# A nanobody against ribulose-phosphate 3-epimerase

The target is ribulose-phosphate 3-epimerase from Candidatus Altarchaeales.

Target sequence: MPKVSSSILCANFAILKDEIKRIENTDMIHIDVMDGVFVPNLTFGQKIISPVKGILMELNLKILLDVHLMIINPHNHIKSFYEAGADIITFHYEAYRNIEKCIDIIKDIKNFGIKAGIAINPETYLPEYEIVRLLREGNPDILLIMGVHPGFSGQKFIPNVFDKIKKTRKIVDRINRSNLRKNSDIKIAVDGGIKMNNAAEIVKNGADILTAGSEVFECNSCKIIEEFKKLK

Starting nanobody, numbered sequentially along the chain: QVQLVESGGGLVQAGGSLRLSCAASGSISRINGMGWYRQAPGKQRELVAAIISGGYKVYGDFVKGRFTISRGNAKNTVYLQMNSLSVEDTAVYYCAANLAGFRSGGQLYWGQGTQVTVSS

A model of the two together, with the target as the first chain:
């Protein structure tokens, strides 16, 4: 049964508390942080995180803040996002294109006592050896596979990513099985272009977490989230 | 494994003041928010005030400037200064801590509560 991370990029920020209530059955709220340099668009920084956390505390909702950093030099911002209330911080492999640096950043995030994620763009294909090293040595909590090129809402899911998810599932399963000390299992998240008509195949190919934005906010948000959670 | 201990409750006359304290102990490194909730008999538990790790403060609408949350130097202690108390403020006041991380599920940890009774 997949978990759902609901991106608030498409939410009406003038009524953010009401918008969060619409998605109260989500497992996570996905916060897309864009700097206009790593990706063409700008969104928001740390200042949106604390108000969202405050709303969750006010409503007593069991929802994690899933912060997705689409920025250059994410290492400069880990502490401030943690202090703002992040529960998960994910950064992009493409911010460094260096396995050893990425491993160090994953460890820095985890040293705050929160979950670490690493994201890979659709066009980025790492040799299996490098993926295995990243996952074994870095031990991230989440490997985020982008279903679209990052930077905009509403893009269509890139078909080549289905196979990427499938191949990644096999690698992650092998690593999770070999983890004799019972470290937390690595979860595969998929973000971008998720609709009701493709979500079942995304899950079948190996996604543990569905990150969805526009599909969740178009109509009856709680019903859409419930339908995603039923997928097998 | 977080333990929360409240103190400072009691009986106070309407218009009076109380200061509540809460200390967290145990595995406190993952706390990214602390605050106060209250529950009157027959009512749902409601947020009074919270403070996020970076200093951001949240207040329930009914507070209307009468209460102030603050944090001790060590960040494992929070205080609630309650002024201009009325009989409607009578409740059990609970300290709460939000633990960061995937495993916690964003779940709040609760203290055992301290009674505040406002007499007319």
């Amino acid at each position: 049964m997949p978990k759902v991370s609901s991106s608030i990029l498409c939410a009406n920020f003038a009524i953010l508390k009401d918008e969060i209530k619409r998605i109260e059955n989500t497992d996570m709220i996905h916060i897309d942080v864009m700097d206009g340099v790593f990706v063409p668009n700008l969104t928001f920084g740390q200042k949106i995180i604390s108000p969202v956390k405050g709303i969750l505390m006010e409503l007593n909702l069991k929802i994690l803040l899933d912060v997705h950093l689409m920025i250059i030099n994410p290492h400069n911002h880990i502490k401030s996002f943690y202090e703002a209330g992040a529960d998960i911080i994910t950064f992009h492999y493409e911010a460094y294109r260096n396995i050893e640096k990425c491993i160090d950043i994953i460890k820095d995030i985890k040293n705050f006592g929160i979950k670490a994620g690493i994201a890979i763009n659709p066009e980025t294909y790492l040799p299996e050896y490098e993926i295995v090293r990243l996952l074994r040595e870095g031990n991230p909590d989440i490997l985020l596979i982008m279903g679209v090129h990052p930077g905009f809402s509403g893009q269509k899911f890139i078909p080549n990513v289905f196979d990427k998810i499938k191949k990644t599932r096999k690698i992650v399963d092998r690593i999770n099985r070999s983890n004799l000390r019972k470290n937390s299992d690595i979860k595969i998240a998929v973000d971008g272009g998720i609709k009701m008509n493709n979500a079942a195949e995304i899950v079948k190919n190996g996604a543990d977490i569905l990150t969805a934005g526009s599909e969740v906010f178009e109509c009856n948000s709680c019903k859409i989230i419930e339908e995603f959670k039923k997928l097998k | 494994q977080v333990q929360l201990v409240e103190s400072g409750g009691g009986l106070v006359q309407a218009g009076g003041s109380l200061r509540l304290s809460c200390a967290a102990s145990g595995s406190i490194s993952r706390i990214n928010g602390m605050g106060w909730y209250r529950q009157a008999p027959g009512k749902q538990r409601e947020l009074v005030a919270a403070i996020i790790s970076g200093g951001y403060k949240v207040y329930g609408d009914f507070v209307k400037g009468r209460f102030t949350i603050s944090r001790g130097n060590a960040k494992n202690t929070v205080y609630l200064q309650m002024n201009s108390l009325s009989v409607e403020d009578t409740a059990v006041y609970y300290c709460a801590a939000n633990l960061a991380g995937f495993r916690s599920g964003g779940q709040l940890y609760w203290g055992q509560g301290t009674q505040v009774t406002v007499s007319s």

Every structure and every effect on binding described here is computed, not measured.

## CDR2 and the target helices

What happens when the binder's Ser53, a CDR2 residue resting against target Glu83, takes on a negative charge through S53D? The mutation is expected to reduce affinity sharply, and the starting design remains the incumbent. The variant has no reliable bound pose, so its contacts are unknown, but repulsion between the new carboxylate and Glu83 is a plausible cause.

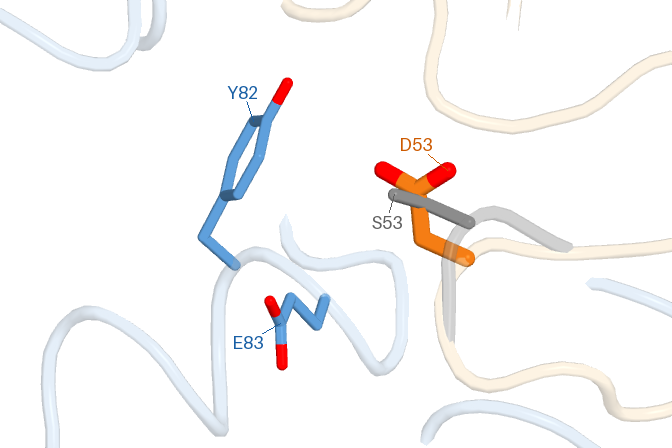
S53D laid onto the earlier pose, with the old side chain in gray, the new one in orange, and target Tyr82 and Glu83 in blue. Throughout, dashed lines are the polar contacts of just the one model drawn; some don't hold up in repeat predictions, and the text doesn't count them.

Next door, binder Gly54 makes a backbone-to-backbone hydrogen bond with target Glu83, so what does G54L do? A large loss of affinity is predicted, and the nanobody cannot be placed with confidence. Glycine lets two backbones approach closely and adopts angles that other residues resist. Leucine probably interferes with one or both.

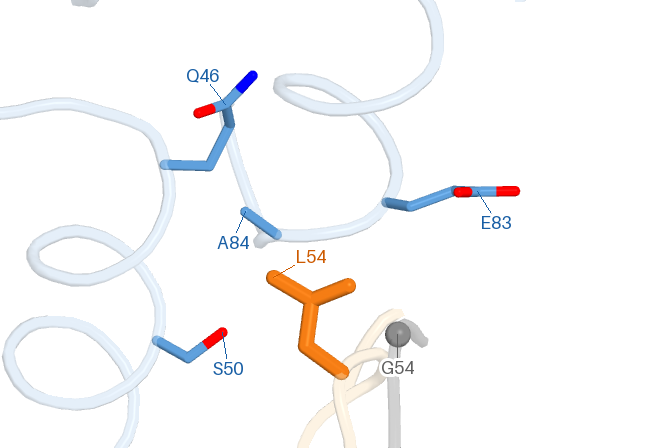
G54L with target Gln46, Ser50, Glu83 and Ala84.

What if I52Y and S53E together replace the binder's Ile52, which lies against target Lys53, and Ser53, beside target Glu83? This pair is expected to reduce affinity greatly. No dependable pose emerges. An acid near Glu83 may be responsible, or the tyrosine ring may not fit, and this variant cannot separate the two.

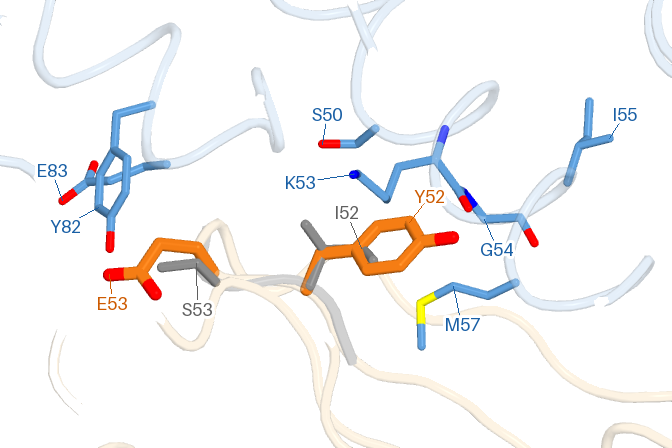
I52Y and S53E laid onto the earlier pose, near target Lys53, Met57, Tyr82 and Glu83.

How do two aromatic residues fare, with S53F facing target Glu83 and L108Y replacing a CDR3 leucine that only grazes target Met57 and Asn60? Predicted affinity falls steeply, and the binding mode becomes uncertain. Both mutations add bulk, so crowding is possible at either site.

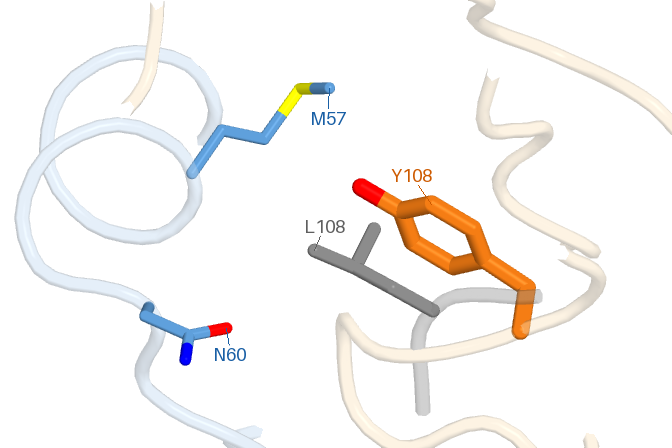
L108Y beside target Met57 and Asn60.

## CDR1 and its neighbours

Binder Ile31 has no consistent contact with the target, so does I31F matter? It is expected to reduce affinity by a wide margin, and it leaves no trustworthy pose. Interface contacts do not explain this, though the isoleucine might help to shape CDR1 from within.

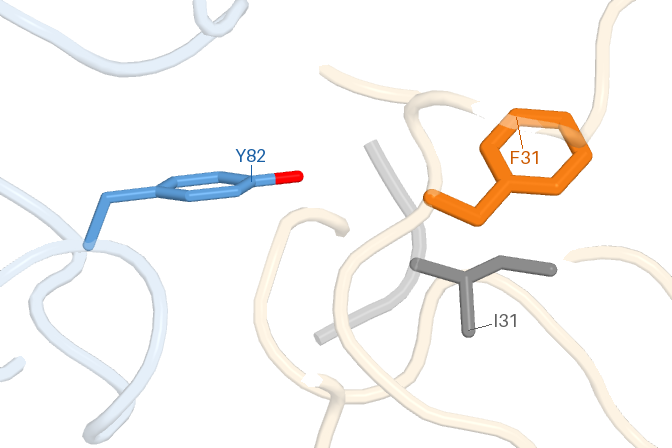
I31F with target Tyr82.

What comes of pairing M34W, at a binder methionine that brushes target Met57, with I52R, at the isoleucine against target Lys53? Much weaker binding is predicted, with no settled placement on the target. Arginine would bring a positive charge toward a lysine, and tryptophan could strain the nanobody's own packing. Either might account for the loss.

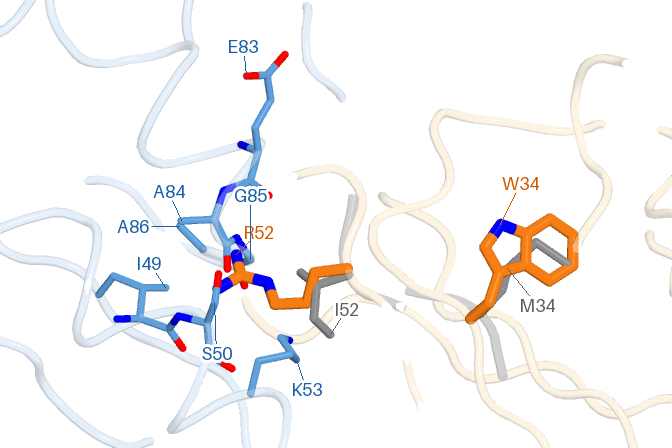
I52R and M34W laid onto the earlier pose, with target residues including Ser50, Lys53 and Glu83.

The binder's Asn32 hydrogen-bonds to the backbone of target Gly85. Can the longer, charged donor introduced by N32K serve here? The expected result is a severe drop in affinity, and no convincing complex forms in the model. A short, neutral amide probably suits this close approach to the target's backbone better than a long lysine does.

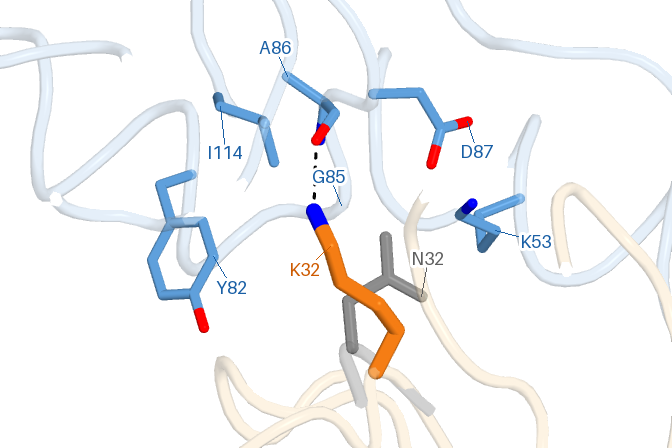
N32K among target Lys53, Tyr82, Gly85 and Asp87.

Since binder Met34 makes only glancing contact with target Met57, what follows if M34G removes its side chain? The mutation is expected to reduce affinity. Gly34 has no stable target contact, and the pose shifts. Binder Leu47 gains contact with target Met57 and binder Asp61 forms a salt bridge with target Lys17, but binder Tyr37 loses its hydrogen bond to the Met57 backbone. Met34 thus seems to support the shape of the binding surface, a role that would also fit the tryptophan variant.

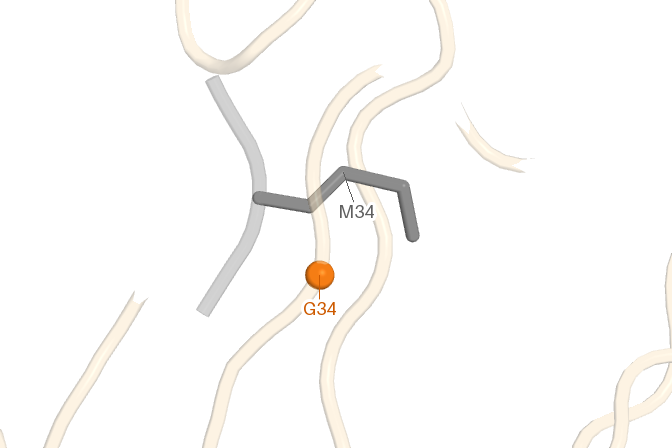
M34G, with no target residue close enough to be drawn.

Binder Arg30 lies against target Gly113 and hydrogen-bonds to its backbone. What does R30Q change? Predicted affinity stays about the same, and the incumbent is kept. Gln30 still touches Gly113 but lacks the hydrogen bond, which suggests that the bond contributes little.

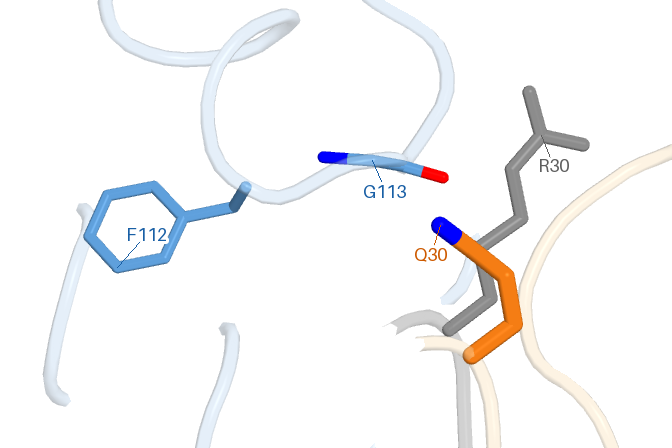
R30Q beside target Phe112 and Gly113.

And if R30K replaces that same arginine at target Gly113 while keeping its charge? This too is expected to leave affinity essentially unchanged, so the starting design stays in place. Lys30 makes no lasting contact with the target. Taken together, the two variants imply that neither the hydrogen bond nor the packing at this position matters much.

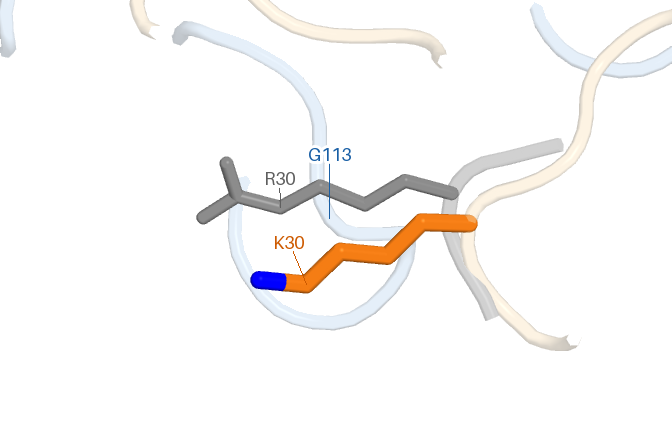
R30K with target Gly113.

## CDR3 and the target surface around Lys115

In CDR3, Asn98 sits against target Met57, while Arg103 has no regular partner on the target. What do N98L and R103D do together? They are expected to enhance affinity, and this variant becomes the incumbent.

Leu98 lies against both Lys53 and Met57 of the target, and Asp103 forms a salt bridge with target Lys115. Binder Asn32 also gains a hydrogen bond to the backbone of target Tyr82. Leucine plausibly suits the methionine and the hydrocarbon stem of Lys53, while the charge reversal complements Lys115. Because the mutations arrive together, neither can take the credit alone.

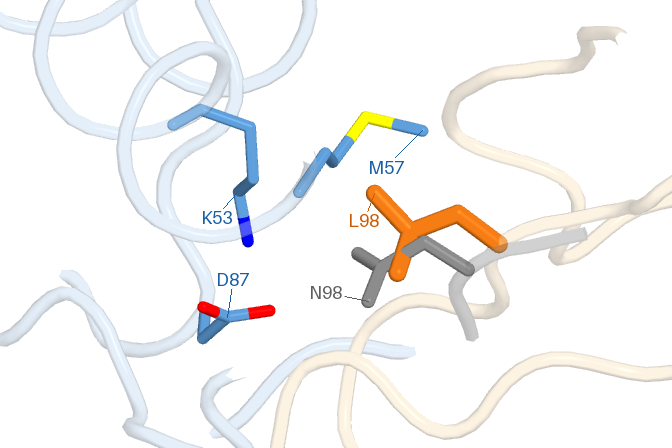
N98L with target Lys53, Met57 and Asp87.

Binder Phe102 leans on target Lys115 in the starting design, but in the incumbent it only skims target Leu64. What is the effect of removing its ring with F102G? Predicted affinity rises, and the mutation is carried forward with N98L and R103D. Gly102 makes just faint contact with target Gly113 and Lys115, too little to explain the gain. Perhaps shedding an underused ring and adding flexibility lets the loop settle more comfortably.

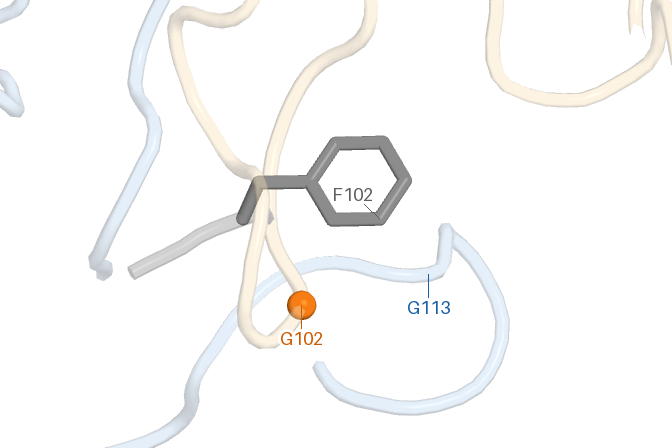
F102G near target Gly113.

## CDR2 and CDR3 together

What happens when S53K puts a positive charge on the binder position beside target Glu83, while G102Y replaces the glycine that lightly touches target Gly113 and Lys115? The combination is expected to reduce affinity, and the incumbent stands.

Binder Lys53 hydrogen-bonds to target Tyr82 and rests against both Tyr82 and Glu83, while binder Tyr102 merely brushes target Leu64, as the phenylalanine did. The return of a ring at 102 may undo the previous gain, although the lysine could carry a cost of its own. Added contacts do not guarantee a better prediction.

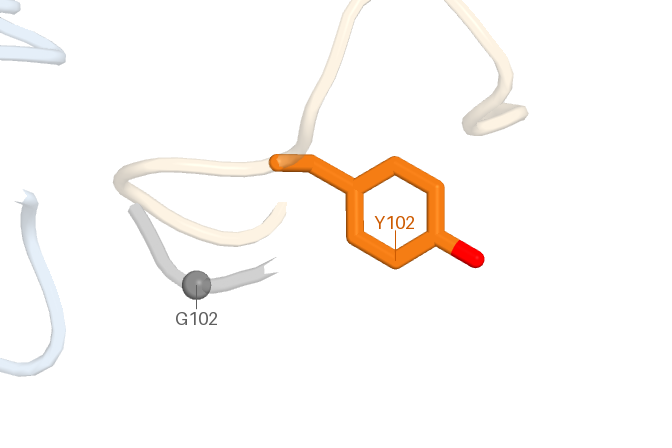
G102Y with the old binder laid onto the new pose and no target residue near enough to be drawn.

Binder Ile52 lies against target Lys53, and binder Gly101 makes light contact with target Asp87, Gly113, Ile114 and Lys115. How does the design respond when I52E and G101R charge both positions? Affinity is expected to fall a long way, and neither mutation is kept. With no credible pose, there is no evidence of a salt bridge to Lys53 or Asp87. Position 52 may need isoleucine's compact, nonpolar shape, which would fit the tyrosine and arginine variants too, or position 101 may lack room for a side chain.

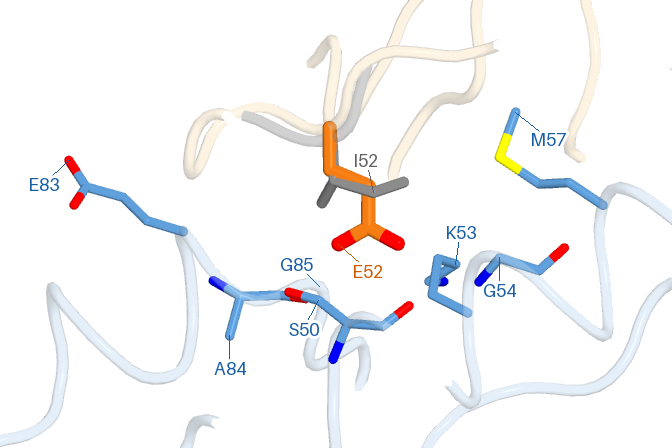
I52E laid onto the earlier pose, with target residues including Lys53, Met57 and Glu83.

## What the target wants at this interface

The best design overall carries N98L, F102G and R103D. It is predicted to bind far better than the starting nanobody, and its interface is modelled with moderate confidence.

Final sequence: QVQLVESGGGLVQAGGSLRLSCAASGSISRINGMGWYRQAPGKQRELVAAIISGGYKVYGDFVKGRFTISRGNAKNTVYLQMNSLSVEDTAVYYCAALLAGGDSGGQLYWGQGTQVTVSS

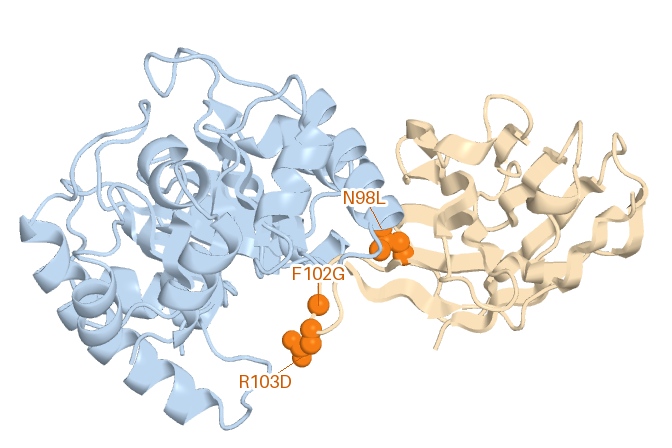
The whole final complex, with the target in pale blue, the binder in pale orange and the side chains that differ from the start as orange spheres.

The predictions favor leaving the binder's CDR2 as it is: nonpolar Ile52 against target Lys53, small, neutral Ser53 against target Glu83, and Gly54 bonded to the Glu83 backbone. They argue against an acid at 53 or a bulky residue at 54. The case for Ile52 is less direct, since it is only ever changed alongside another residue.

Around these positions, binder Tyr56 covers target Ser50 and Pro51, and binder Val58 meets target Gly54. The binder's Leu47 and Ala50 lie against target Met57, whose backbone accepts a hydrogen bond from binder Tyr37. These contacts appear in the final model, but no mutation tests them directly.

In CDR1, the predictions favor the short amide of Asn32, which ends up bonded to the backbone of target Tyr82. They also favor keeping Ile31 and Met34, so a residue with little target contact is not necessarily free to change. Position 30 is more tolerant, accepting glutamine or lysine.

In CDR3, the favored combination is leucine at 98 against target Lys53, glycine in place of an aromatic ring at 102, and aspartate at 103, although the salt bridge to target Lys115 is not among the final model's main contacts. Overall, the predictions favor compact side chains and close backbone hydrogen bonds at this site, and they disfavor every variant tried that introduces an aromatic ring or adds a charge to CDR2.